# An antibody Fv against a Xanthomonas AP2 domain-containing protein

The target is an AP2 domain-containing protein from Xanthomonas, possibly just one domain of it, and the binder is an antibody Fv. Every structure and outcome here is a prediction model's reading of the interface, with nothing measured at the bench.

Target sequence: MSDHNISKLESACVVVVRRGGVTRTKQFSYARFGGQRAALREARAWRDSMLDALPPAKRWSGPRPRPLANKRSNQPVGVSEFVGGDGRLRYSVNWVDAEGVSRVKTFSAGDAKSASPEIVRKAERTARRFRRAYEQARKAGTEFDPTQFNDWR

Starting design: VH: EVQLVQSGAEVKKPGESLKISCKGSGYTSDPYLLGWVRQMPGKGLEWMGMIIPKFNIIRYSPSFQGQVTISADKSITTAYLQWSSLKASDTAMYYCARMPGRMSKGDDGPWGQGTLVTVSS VL: DIVMTQTPLSSPVTLGQPASISCRSSQSLDYYDGNSYLSWLQQRPGQPPRLLIYKASTRASGVPDRFSGSGAGTDFTLKISRVEAEDVGVYYCMQDYSIPYTFGGGTKVEIK

Predicted complex (target, then binder):
């Protein structure tokens, strides 16, 4: 069902839980746990244990993120377009997690020289959707799930 | 089926140490949250803290932090609640229980029978 | 800490009649998985507590269907549709949304 706090990679899944200024992370290798299904089962067990054992998610109570000085033009507040040192075109979204820690979510469109226009548009659109969902969760006082756009490509 | 069996009643003097136990029956690879609950005579329930033995995760209620030690021996499916120096105000019934939380799977929530601890001079 | 407030403190009930117990929390117990993390416990005289209801409305194994839980957010209700003699005791709500878990003050159900 829902795999909140769980990122599925090619050879493992990774759990990240942030609560009360504490970050807990653990990796579950598919090879070590006997396949993706078994690794996910252990990952969910560990996640649920962390969610039960850590302070509740902080309701939004901080100020809105301010625009960064280095923000590229024509992007909404909290969204940046840039090309990294590795030559990849990225759309990055600033947000604040449940513990009040500033975070950045990045949607890479790939090599800036060769990225397809379709992928570039999708990366930009997904970054903007991420920001809107974050702002909606802030306004509603509900917990925001940063992983809901992980499978955007 | 999971059952929780606690150690027997204790009569102690102030300043003495005590370790009471809660033994679970049945094997499971699934994690569970084992809580310790105090009930003072004629009063309601107070959550003292918990342990998730699979991952050795221990948490205390702020009211009990530093007052007791929670531990477990996973090899014998037994959890412990321990005082280094008892006070008369520790006189109460103490329960262990599997708490529902996010880990609940339907056949959940057994409570131990309780351990009465009496501390008096 | 989440404060749990139960009403009434005492509920004398004629055998065969319904009983209703209210529990309010100082903050929402709704989680984004669609569940409300509120449990109901029964403590018969001289016995340990027993889980009746978890996740606001799910009966624990072996609990008669005359017990039902409802509610969401901050307001929760336990109902006993037809009170029997064996239902005498103290009922507690407990939030298991976040540590430290906290209990309501209890409601004594008794036969009048």
């Amino acid at each position: 069902m829902s795999d909140h706090n769980i990122s599925k990679l090619e050879s493992a899944c990774v759990v990240v839980v942030r609560r009360g200024g504490v970050t807990r992370t653990k990796q579950f290798s598919y090879a070590r746990f006997g396949g993706q299904r078994a690794a996910l089962r252990e990952a969910r067990a560990w996640r649920d244990s962390m969610l039960d054992a850590l302070p509740p998610a902080k309701r939004w109570s901080g100020p809105r993120p301010r625009p960064l000085a280095n923000k590229r033009s024509n992007q909404p507040v909290g969204v940046s377009e840039f090309v990294g040192g590795d030559g990849r075109l990225r759309y990055s979204v600033n947000w604040v997690d449940a513990e009040g820690v500033s975070r950045v979510k990045t949607f890479s469109a790939g090599d800036a020289k060769s990225a397809s226009p379709e992928i570039v548009r999708k990366a930009e659109r997904t970054a903007r959707r991420f920001r809107r969902a974050y702002e909606q969760a802030r306004k509603a006082g509900t917990e925001f799930d940063p992983t809901q756009f992980n499978d955007w490509r | 089926e999971v059952q929780l069996v606690q150690s027997g009643a204790e009569v102690k003097k102030p300043g003495e140490s005590l370790k009471i136990s809660c033994k679970g029956s049945g094997y499971t690879s699934d994690p569970y949250l084992l809580g310790w609950v105090r009930q003072m005579p004629g009063k309601g329930l107070e959550w003292m803290g918990m342990i998730i033995p699979k991952f050795n995760i221990i948490r205390y209620s702020p009211s009990f932090q530093g007052q007791v030690t929670i531990s477990a021996d996973k090899s014998i499916t037994t959890a412990y609640l321990q005082w280094s120096s008892l006070k008369a105000s520790d006189t109460a019934m103490y329960y262990c229980a599997r708490m529902p939380g996010r880990m609940s799977k339907g056949d959940d929530g057994p409570w131990g029978q309780g351990t009465l601890v009496t501390v008096s001079s | 800490d989440i404060v749990m407030t139960q009403t009434p403190l005492s509920s004398p009930v004629t055998l065969g009649q319904p009983a209703s117990i209210s529990c309010r929390s100082s903050q929402s117990l709704d989680y984004y998985d669609g569940n409300s993390y509120l449990s109901w416990l029964q403590q018969r005289p001289g016995q340990p507590p027993r889980l009746l209801i978890y996740k606001a409305s799910t009966r624990a194994s072996g609990v008669p269907d005359r017990f039902s839980g409802s509610g969401a957010g901050t307001d929760f209700t336990l109902k006993i549709s037809r009170v029997e003699a064996e239902d005498v005791g103290v009922y507690y709500c407990m939030q298991d949304y976040s540590i430290p878990y906290t209990f309501g003050g209890g409601t004594k159900v008794e036969i009048k």

Binder residues carry H: or L: for the heavy or light chain, and unprefixed residues are the target's. Numbering runs sequentially along each chain rather than by an antibody scheme.

The starting Fv lies along a helical stretch of the target, from E42 to A53. In CDR-H2, H:K54 forms a salt bridge with E42, H:F55 covers A45, W46 and S49, and H:I52 and H:I57 meet S49 and M50 respectively. H:R59 hydrogen-bonds to the backbone of A53, close to the like charge of R24. From CDR-H3, H:R102 and H:M103 rest against the acidic pair D48 and D52. The light chain reaches A53 and the loop residue P56 through CDR-L3, and the N-terminal region through CDR-L1.

## Round 1

The swap is L:Y32->M, at a CDR-L1 tyrosine that leans on target H4 and E143 and hydrogen-bonds to N5. By the model, the variant is about as likely to bind as the start, which remains the running best.

Methionine keeps H4 and meets D145 but loses the N5 bond, while L:S98 gains a bond to the L54 backbone. The tyrosine's ring and hydroxyl seem dispensable in this setting.

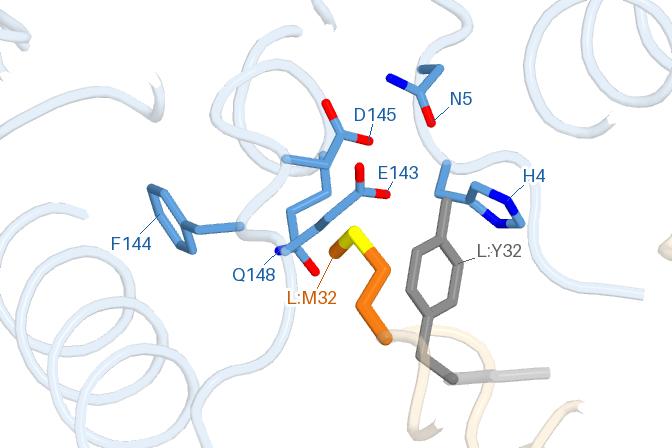
L:Y32->M near target H4, N5, E143 and D145, with the old side chain gray, the new one orange and target residues blue. These views use one predicted model apiece and draw its polar contacts as dashes; a bond that most other predictions lack is treated as absent in the text.

## Round 2

H:M50->V, H:R59->Y and L:S98->F go in together. Both heavy-chain residues sit against A53, the arginine also bonding to its backbone, and the serine touches P56. The model finds binding less likely, so the start stays.

The variant cannot be placed reliably on the target. A shortened methionine, a lost arginine bond or a bulky ring beside P56 could each be responsible.

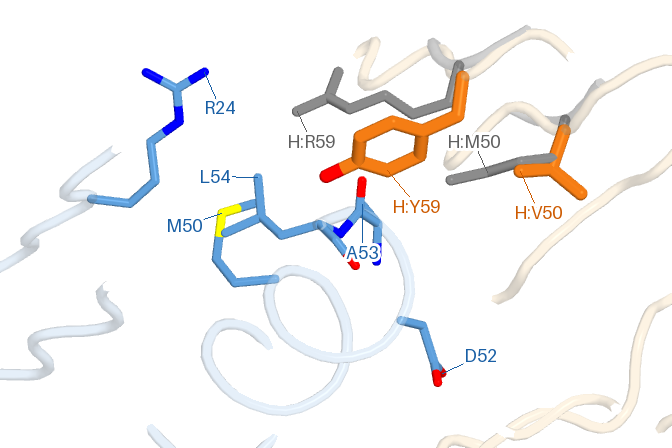
H:R59->Y and H:M50->V laid onto the earlier design's pose, near target R24, M50, D52 and A53.

## Round 3

H:K54->N and H:R102->K alter the salt-bridge partners of E42 and D52. H:R102 also lies against D48 and bonds to D52 through its own backbone. This pair is less likely to bind, by the model, and is dropped.

No dependable pose emerges. Asparagine cannot supply the charge that E42 pairs with, and lysine, though positive, lacks arginine's broad hydrogen-bonding head. Either loss might matter.

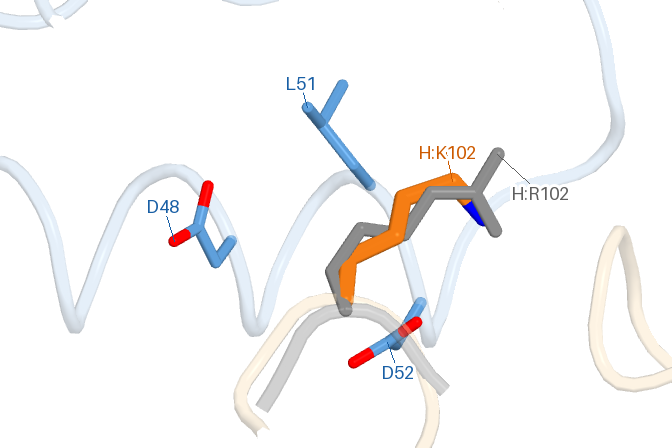
H:R102->K beside target D48, L51 and D52.

## Round 4

Next come H:F55->I, at the ring covering A45, W46 and S49, and L:Y31->R, at a tyrosine that only grazes R19, L51 and E143. Binding becomes less likely in the model's view, and the start is kept.

The docking is too uncertain to read contacts from. A branched isoleucine may cover the helix less well than a flat ring, though a new positive charge near R19 is also a suspect.

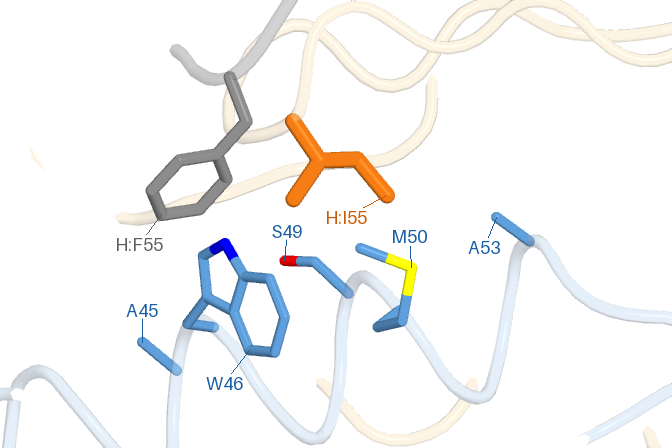
H:F55->I against target A45, W46, S49 and M50.

## Round 5

H:R102->D is made alone, at the arginine that rests on D48 and D52 and forms a salt bridge with the latter. By the model, this variant is far less likely to bind, and the arginine stays.

Although the model settles on no pose, the chemistry suggests a reason. Aspartate removes the salt bridge and brings a negative charge to an already acidic patch.

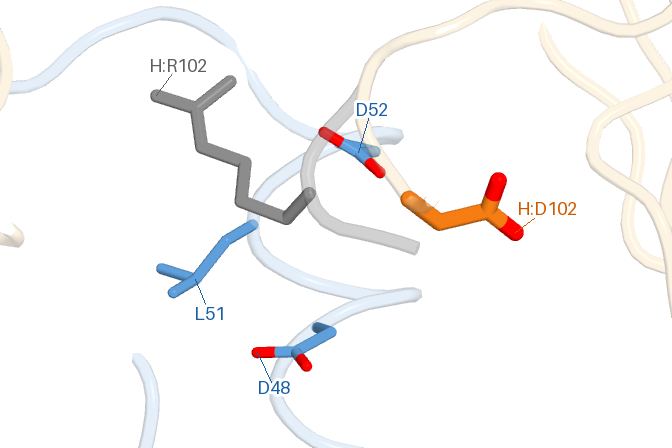
H:R102->D laid onto the earlier design's pose, beside target D48, L51 and D52.

## Round 6

This round combines H:F55->M, L:Y31->V and L:I99->L. The phenylalanine lies over A45, W46 and S49, the tyrosine skims R19, L51 and E143, and the isoleucine touches A53. The model rates the combination less likely to bind than the start, which stands.

Its placement is unresolved. Both variants lacking the H:F55 ring have fallen behind, hinting at a preference for an aromatic there, but neither changes that position alone.

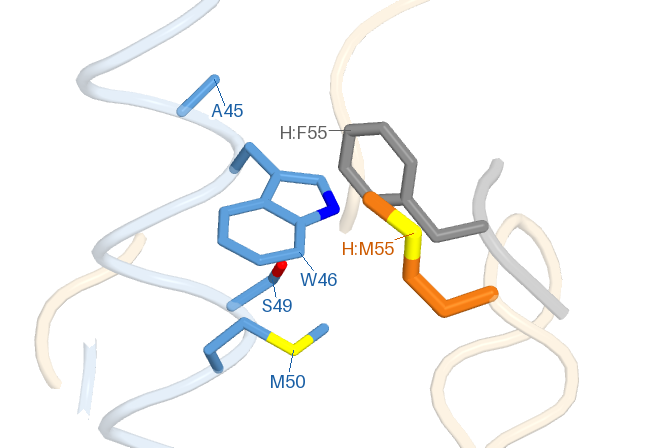
H:F55->M against target A45, W46, S49 and M50.

## Round 7

L:Y32->I returns to the tyrosine that contacts target H4, N5 and E143. The modelled likelihood of binding is essentially unchanged, and so is the running best.

Isoleucine nestles against H4, E143 and D145, while neighbouring L:Y31 takes up a hydrogen bond to N5. As with methionine, the loop appears able to redistribute its contacts.

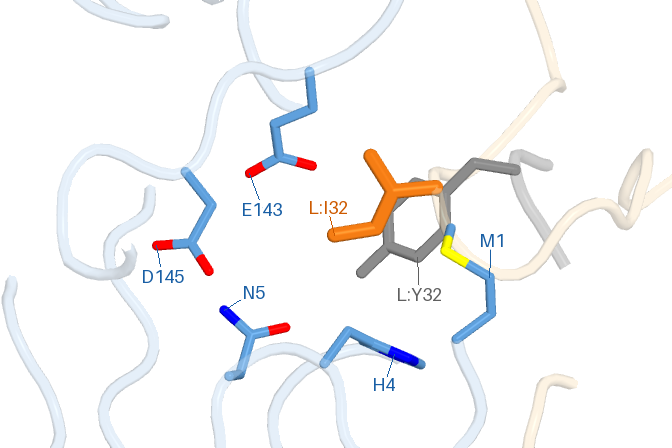
L:Y32->I among target H4, N5, E143 and D145.

## Round 8

The swaps are L:S28->D, L:Y31->V and L:Y97->W. The old residues make only glancing contact: L:S28 with target R59, L:Y31 with R19, L51 and E143, and L:Y97 with P56. The variant is about as likely to bind, by the model, and is not adopted.

Tryptophan settles onto P56, valine has no lasting contact, and aspartate just brushes A140. That L:Y31->V is tolerated here points tentatively to the other swaps as the trouble in round 6.

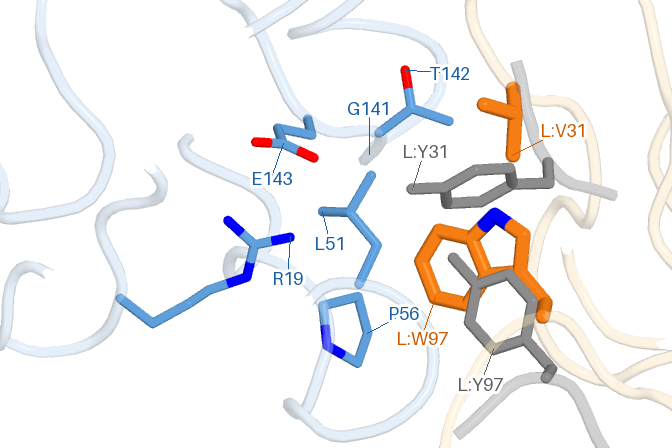
L:Y97->W and L:Y31->V with target R19, L51, P56 and E143.

## Round 9

L:S98->E replaces the CDR-L3 serine that sits against P56. The model sees binding as neither more nor less likely to any real degree, so the start carries on.

Glutamate makes the same proline contact. Simply adding negative charge here appears to bring little.

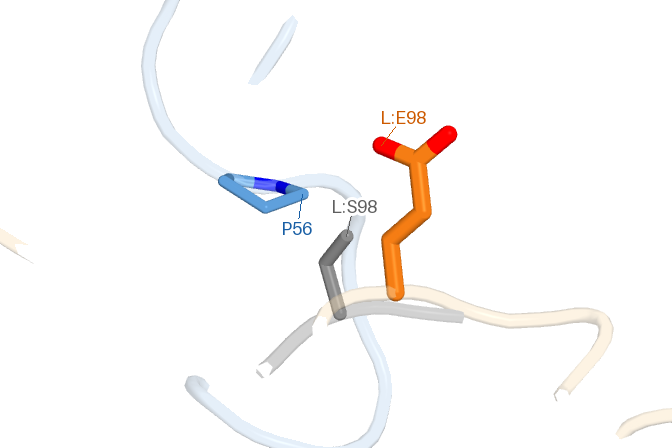
L:S98->E beside target P56.

## Round 10

L:S28->A and L:S98->D replace the serine that grazes target R59 and the one against P56. By the model, this design is far more likely to bind, and it becomes the running best.

Alanine has no stable contact, aspartate stays on P56, and L:Y31 now joins it there. These modest changes do not explain so large a gain. Aspartate's shorter reach may suit the site better than glutamate's, or alanine may help CDR-L1 resettle, but neither swap is tested alone.

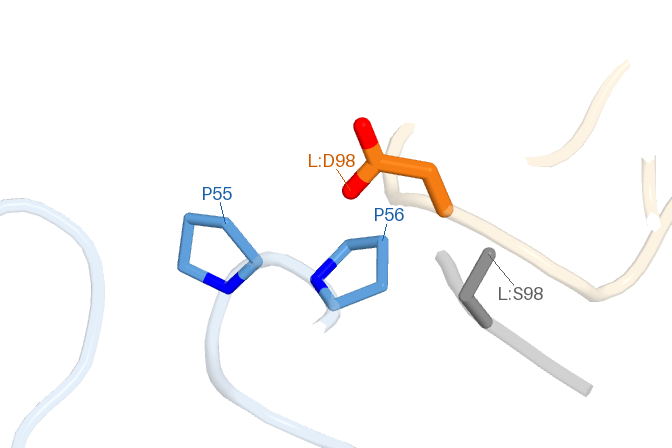
L:S98->D beside target P55 and P56.

## Round 11

On that background come H:I52->T, L:Y31->W and L:D98->A. The isoleucine presses on S49, and both light-chain residues touch P56. The model judges the result far less likely to bind, and all three are discarded.

Threonine hardly reaches S49, tryptophan lies on L51 instead of P56, and alanine keeps the proline contact. H:M103 also stops pressing on D52. Thinner helix packing, the relocated ring and the missing carboxylate are all plausible causes.

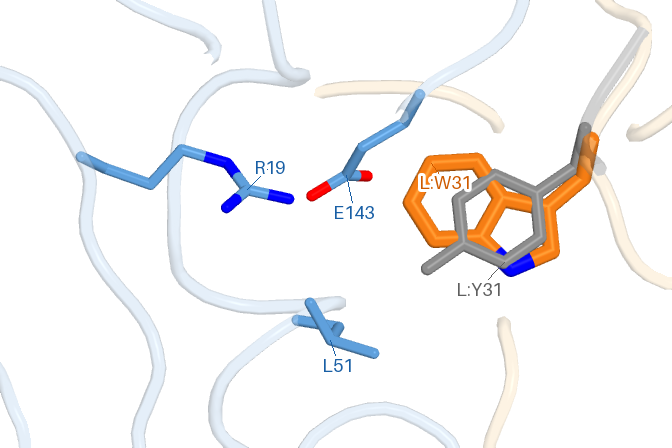
L:Y31->W near target R19, L51 and E143, with the old binder laid onto the new pose.

## Round 12

H:G101->T, H:D107->K and H:D108->G all fall in CDR-H3. The glycine only brushes D52, and neither aspartate holds a target contact. Binding is more likely, by the model, and all three swaps enter the running best.

Threonine lies against D52 and hydrogen-bonds to it, while the other positions remain off the target. H:I57 gains S49, though H:L33 loses D52 and H:M50 loses A53. The new bond is an attractive explanation, but making the loop less negative near an acidic helix could also help.

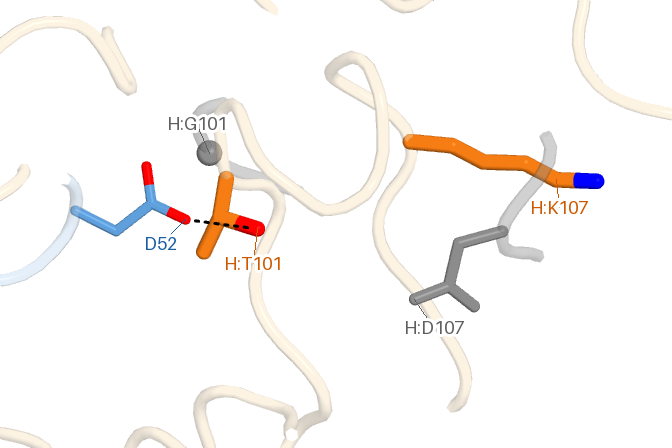
H:G101->T and H:D107->K with target D52, the old binder laid onto the new pose.

## Round 13

Here the swaps are H:I57->Q, H:R102->H and L:Y32->F. In the running best, H:I57 touches S49 and M50, the H:R102 backbone bonds to D52, and L:Y32 now rests on target A57 and R59. The model makes this variant far less likely to bind, and it is set aside.

There is no trustworthy pose to inspect. Histidine is shorter than arginine and mostly neutral, and glutamine puts a polar amide by M50. Both look costlier than losing a tyrosine hydroxyl, though that is inference.

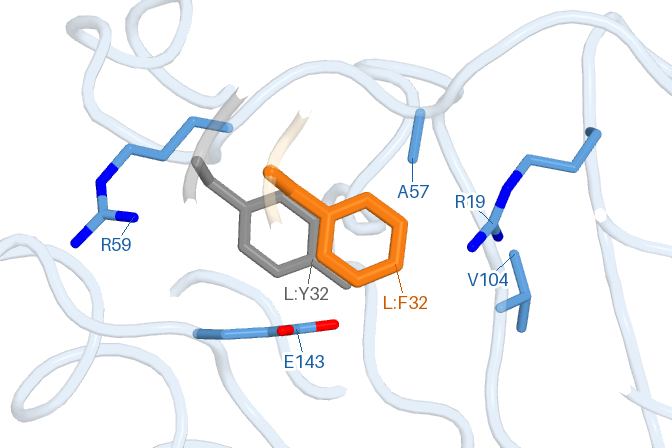
L:Y32->F near target R19, A57, R59 and E143.

## Round 14

L:Y32->L, L:N35->H and L:D98->W change the tyrosine on target A57 and R59, an asparagine with no regular partner, and the aspartate on P56. Far less likely to bind is the model's verdict, leaving the running best in place.

Leucine retains only R59, histidine makes no lasting contact, and tryptophan spreads over P55 and P56. Meanwhile H:T101 loses its bond to D52. The bulky ring may disturb the fit, and covering more of the prolines evidently does not rescue this combination.

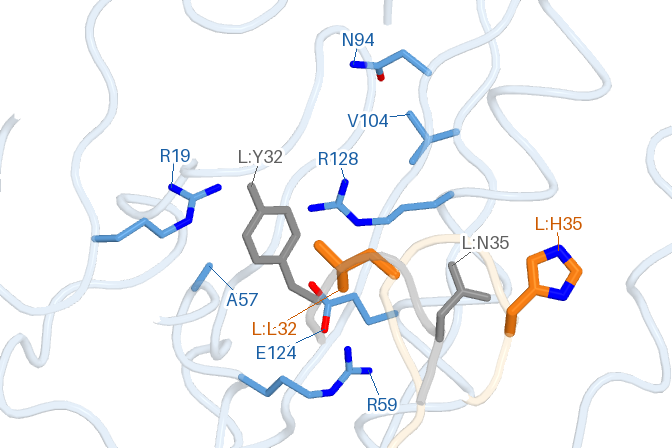
L:Y32->L and L:N35->H with target residues including R19, A57 and R59.

## Round 15

H:S104->I changes a CDR-H3 serine that has no consistent contact with the target. The design is more likely to bind, by the model, and takes over as the running best.

Isoleucine lies across D48 and S49, and its backbone bonds to D52. H:R102 now reaches P56 and the L54 backbone, H:M103 trades S49 for L51, and H:T101 gives up its hydrogen bond. This swap stands alone and so earns the credit, probably because a larger nonpolar side chain seats the loop more fully on the helix.

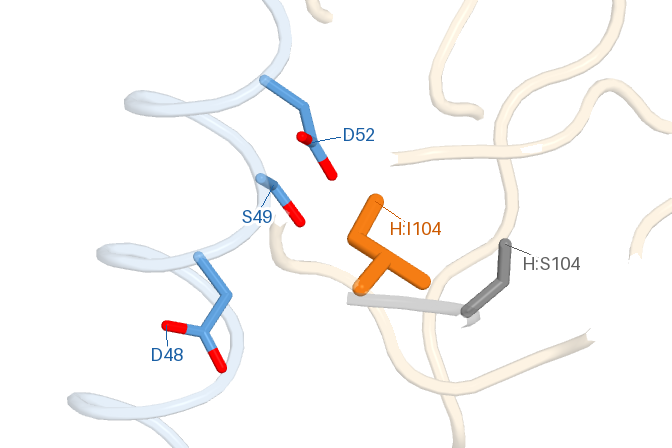
H:S104->I with target D48, S49 and D52, the old binder laid onto the new pose.

## Round 16

H:T101->G, H:M103->I and H:I104->T alter residues gathered around D52. The threonine touches it and the others bond to it through their backbones, with H:M103 lying on D48, L51 and D52, and H:I104 on D48 and S49. In the model this variant is less likely to bind, so it is not kept.

The pose shifts. Glycine scarcely reaches D52, H:T104 disengages, and H:I103 takes up D48 and S49 while keeping its backbone bond. Losing the H:I104 packing would fit round 15, although the other swaps may contribute.

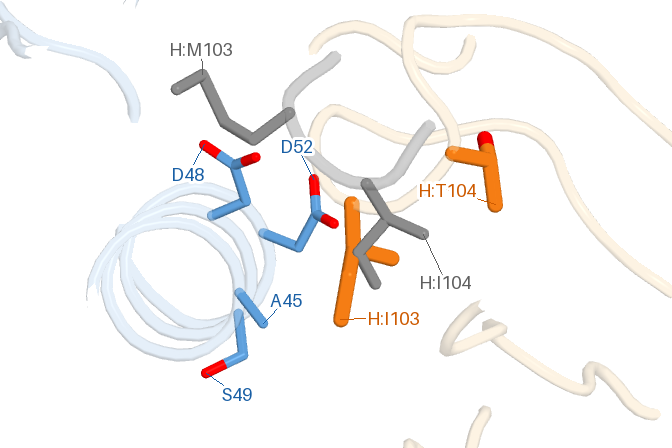
H:M103->I and H:I104->T near target A45, D48, S49 and D52, with the old binder laid onto the new pose.

## Round 17

H:F55->Y, H:M103->S and L:D98->S replace the ring over A45, W46 and S49, the methionine on D48, L51 and D52, and the aspartate on P56. By the model, binding is less likely, and the running best holds.

Tyrosine keeps the ring's contacts and adds a bond to the W46 backbone. H:S103 stays by D48 and L51 and adds a bond to D52, and L:S98 still touches P56. However, H:R59 and L:I99 both lose their packing against A53. New hydrogen bonds must repay the cost of shedding water, and these may not offset the lost packing or the lost aspartate.

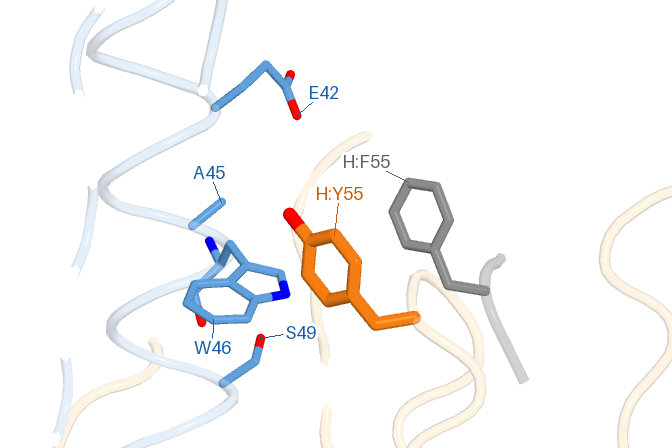
H:F55->Y against target E42, A45, W46 and S49.

## The best design and what the target wants

The best design overall is that of round 15, carrying L:S28->A, L:S98->D, H:G101->T, H:S104->I, H:D107->K and H:D108->G. By the model, it is far more likely to bind than the start, and its interface is predicted with confidence.

Final design: VH: EVQLVQSGAEVKKPGESLKISCKGSGYTSDPYLLGWVRQMPGKGLEWMGMIIPKFNIIRYSPSFQGQVTISADKSITTAYLQWSSLKASDTAMYYCARMPTRMIKGKGGPWGQGTLVTVSS VL: DIVMTQTPLSSPVTLGQPASISCRSSQALDYYDGNSYLSWLQQRPGQPPRLLIYKASTRASGVPDRFSGSGAGTDFTLKISRVEAEDVGVYYCMQDYDIPYTFGGGTKVEIK

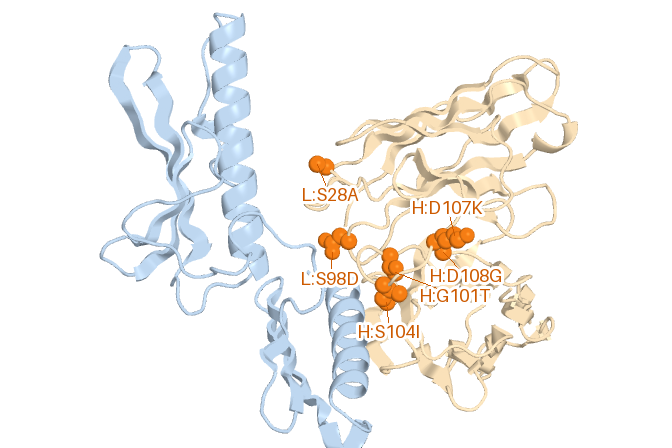
The whole final complex, with the target pale blue, the binder pale orange and side chains that differ from the start as orange spheres.

The predictions favor a binder that covers the helix from E42 to A53 and continues onto P56. In CDR-H2, that means a positive H:K54 facing E42, an aromatic H:F55 over A45, W46 and S49, nonpolar H:I52 and H:I57 alongside, and H:R59 bonding to the A53 backbone. These preferences rest on contacts and combined swaps.

The cleanest evidence is in CDR-H3, where single swaps favor arginine over aspartate at H:102 and isoleucine over serine at H:104. With H:T101 and H:M103, these residues wrap D52 in side-chain packing and backbone hydrogen bonds. In the light chain, the favored arrangement has a short acidic L:D98 and the tyrosines L:Y31 and L:Y97 around P56, with alanine at L:28. L:Y32 accepts methionine or isoleucine, at least in the starting design.

Above all, the predictions argue against negative charge at H:102. More tentatively, they disfavor a non-aromatic H:55, a bulky aromatic at L:98, and trading nonpolar packing along the helix for polar side chains, even when those add hydrogen bonds.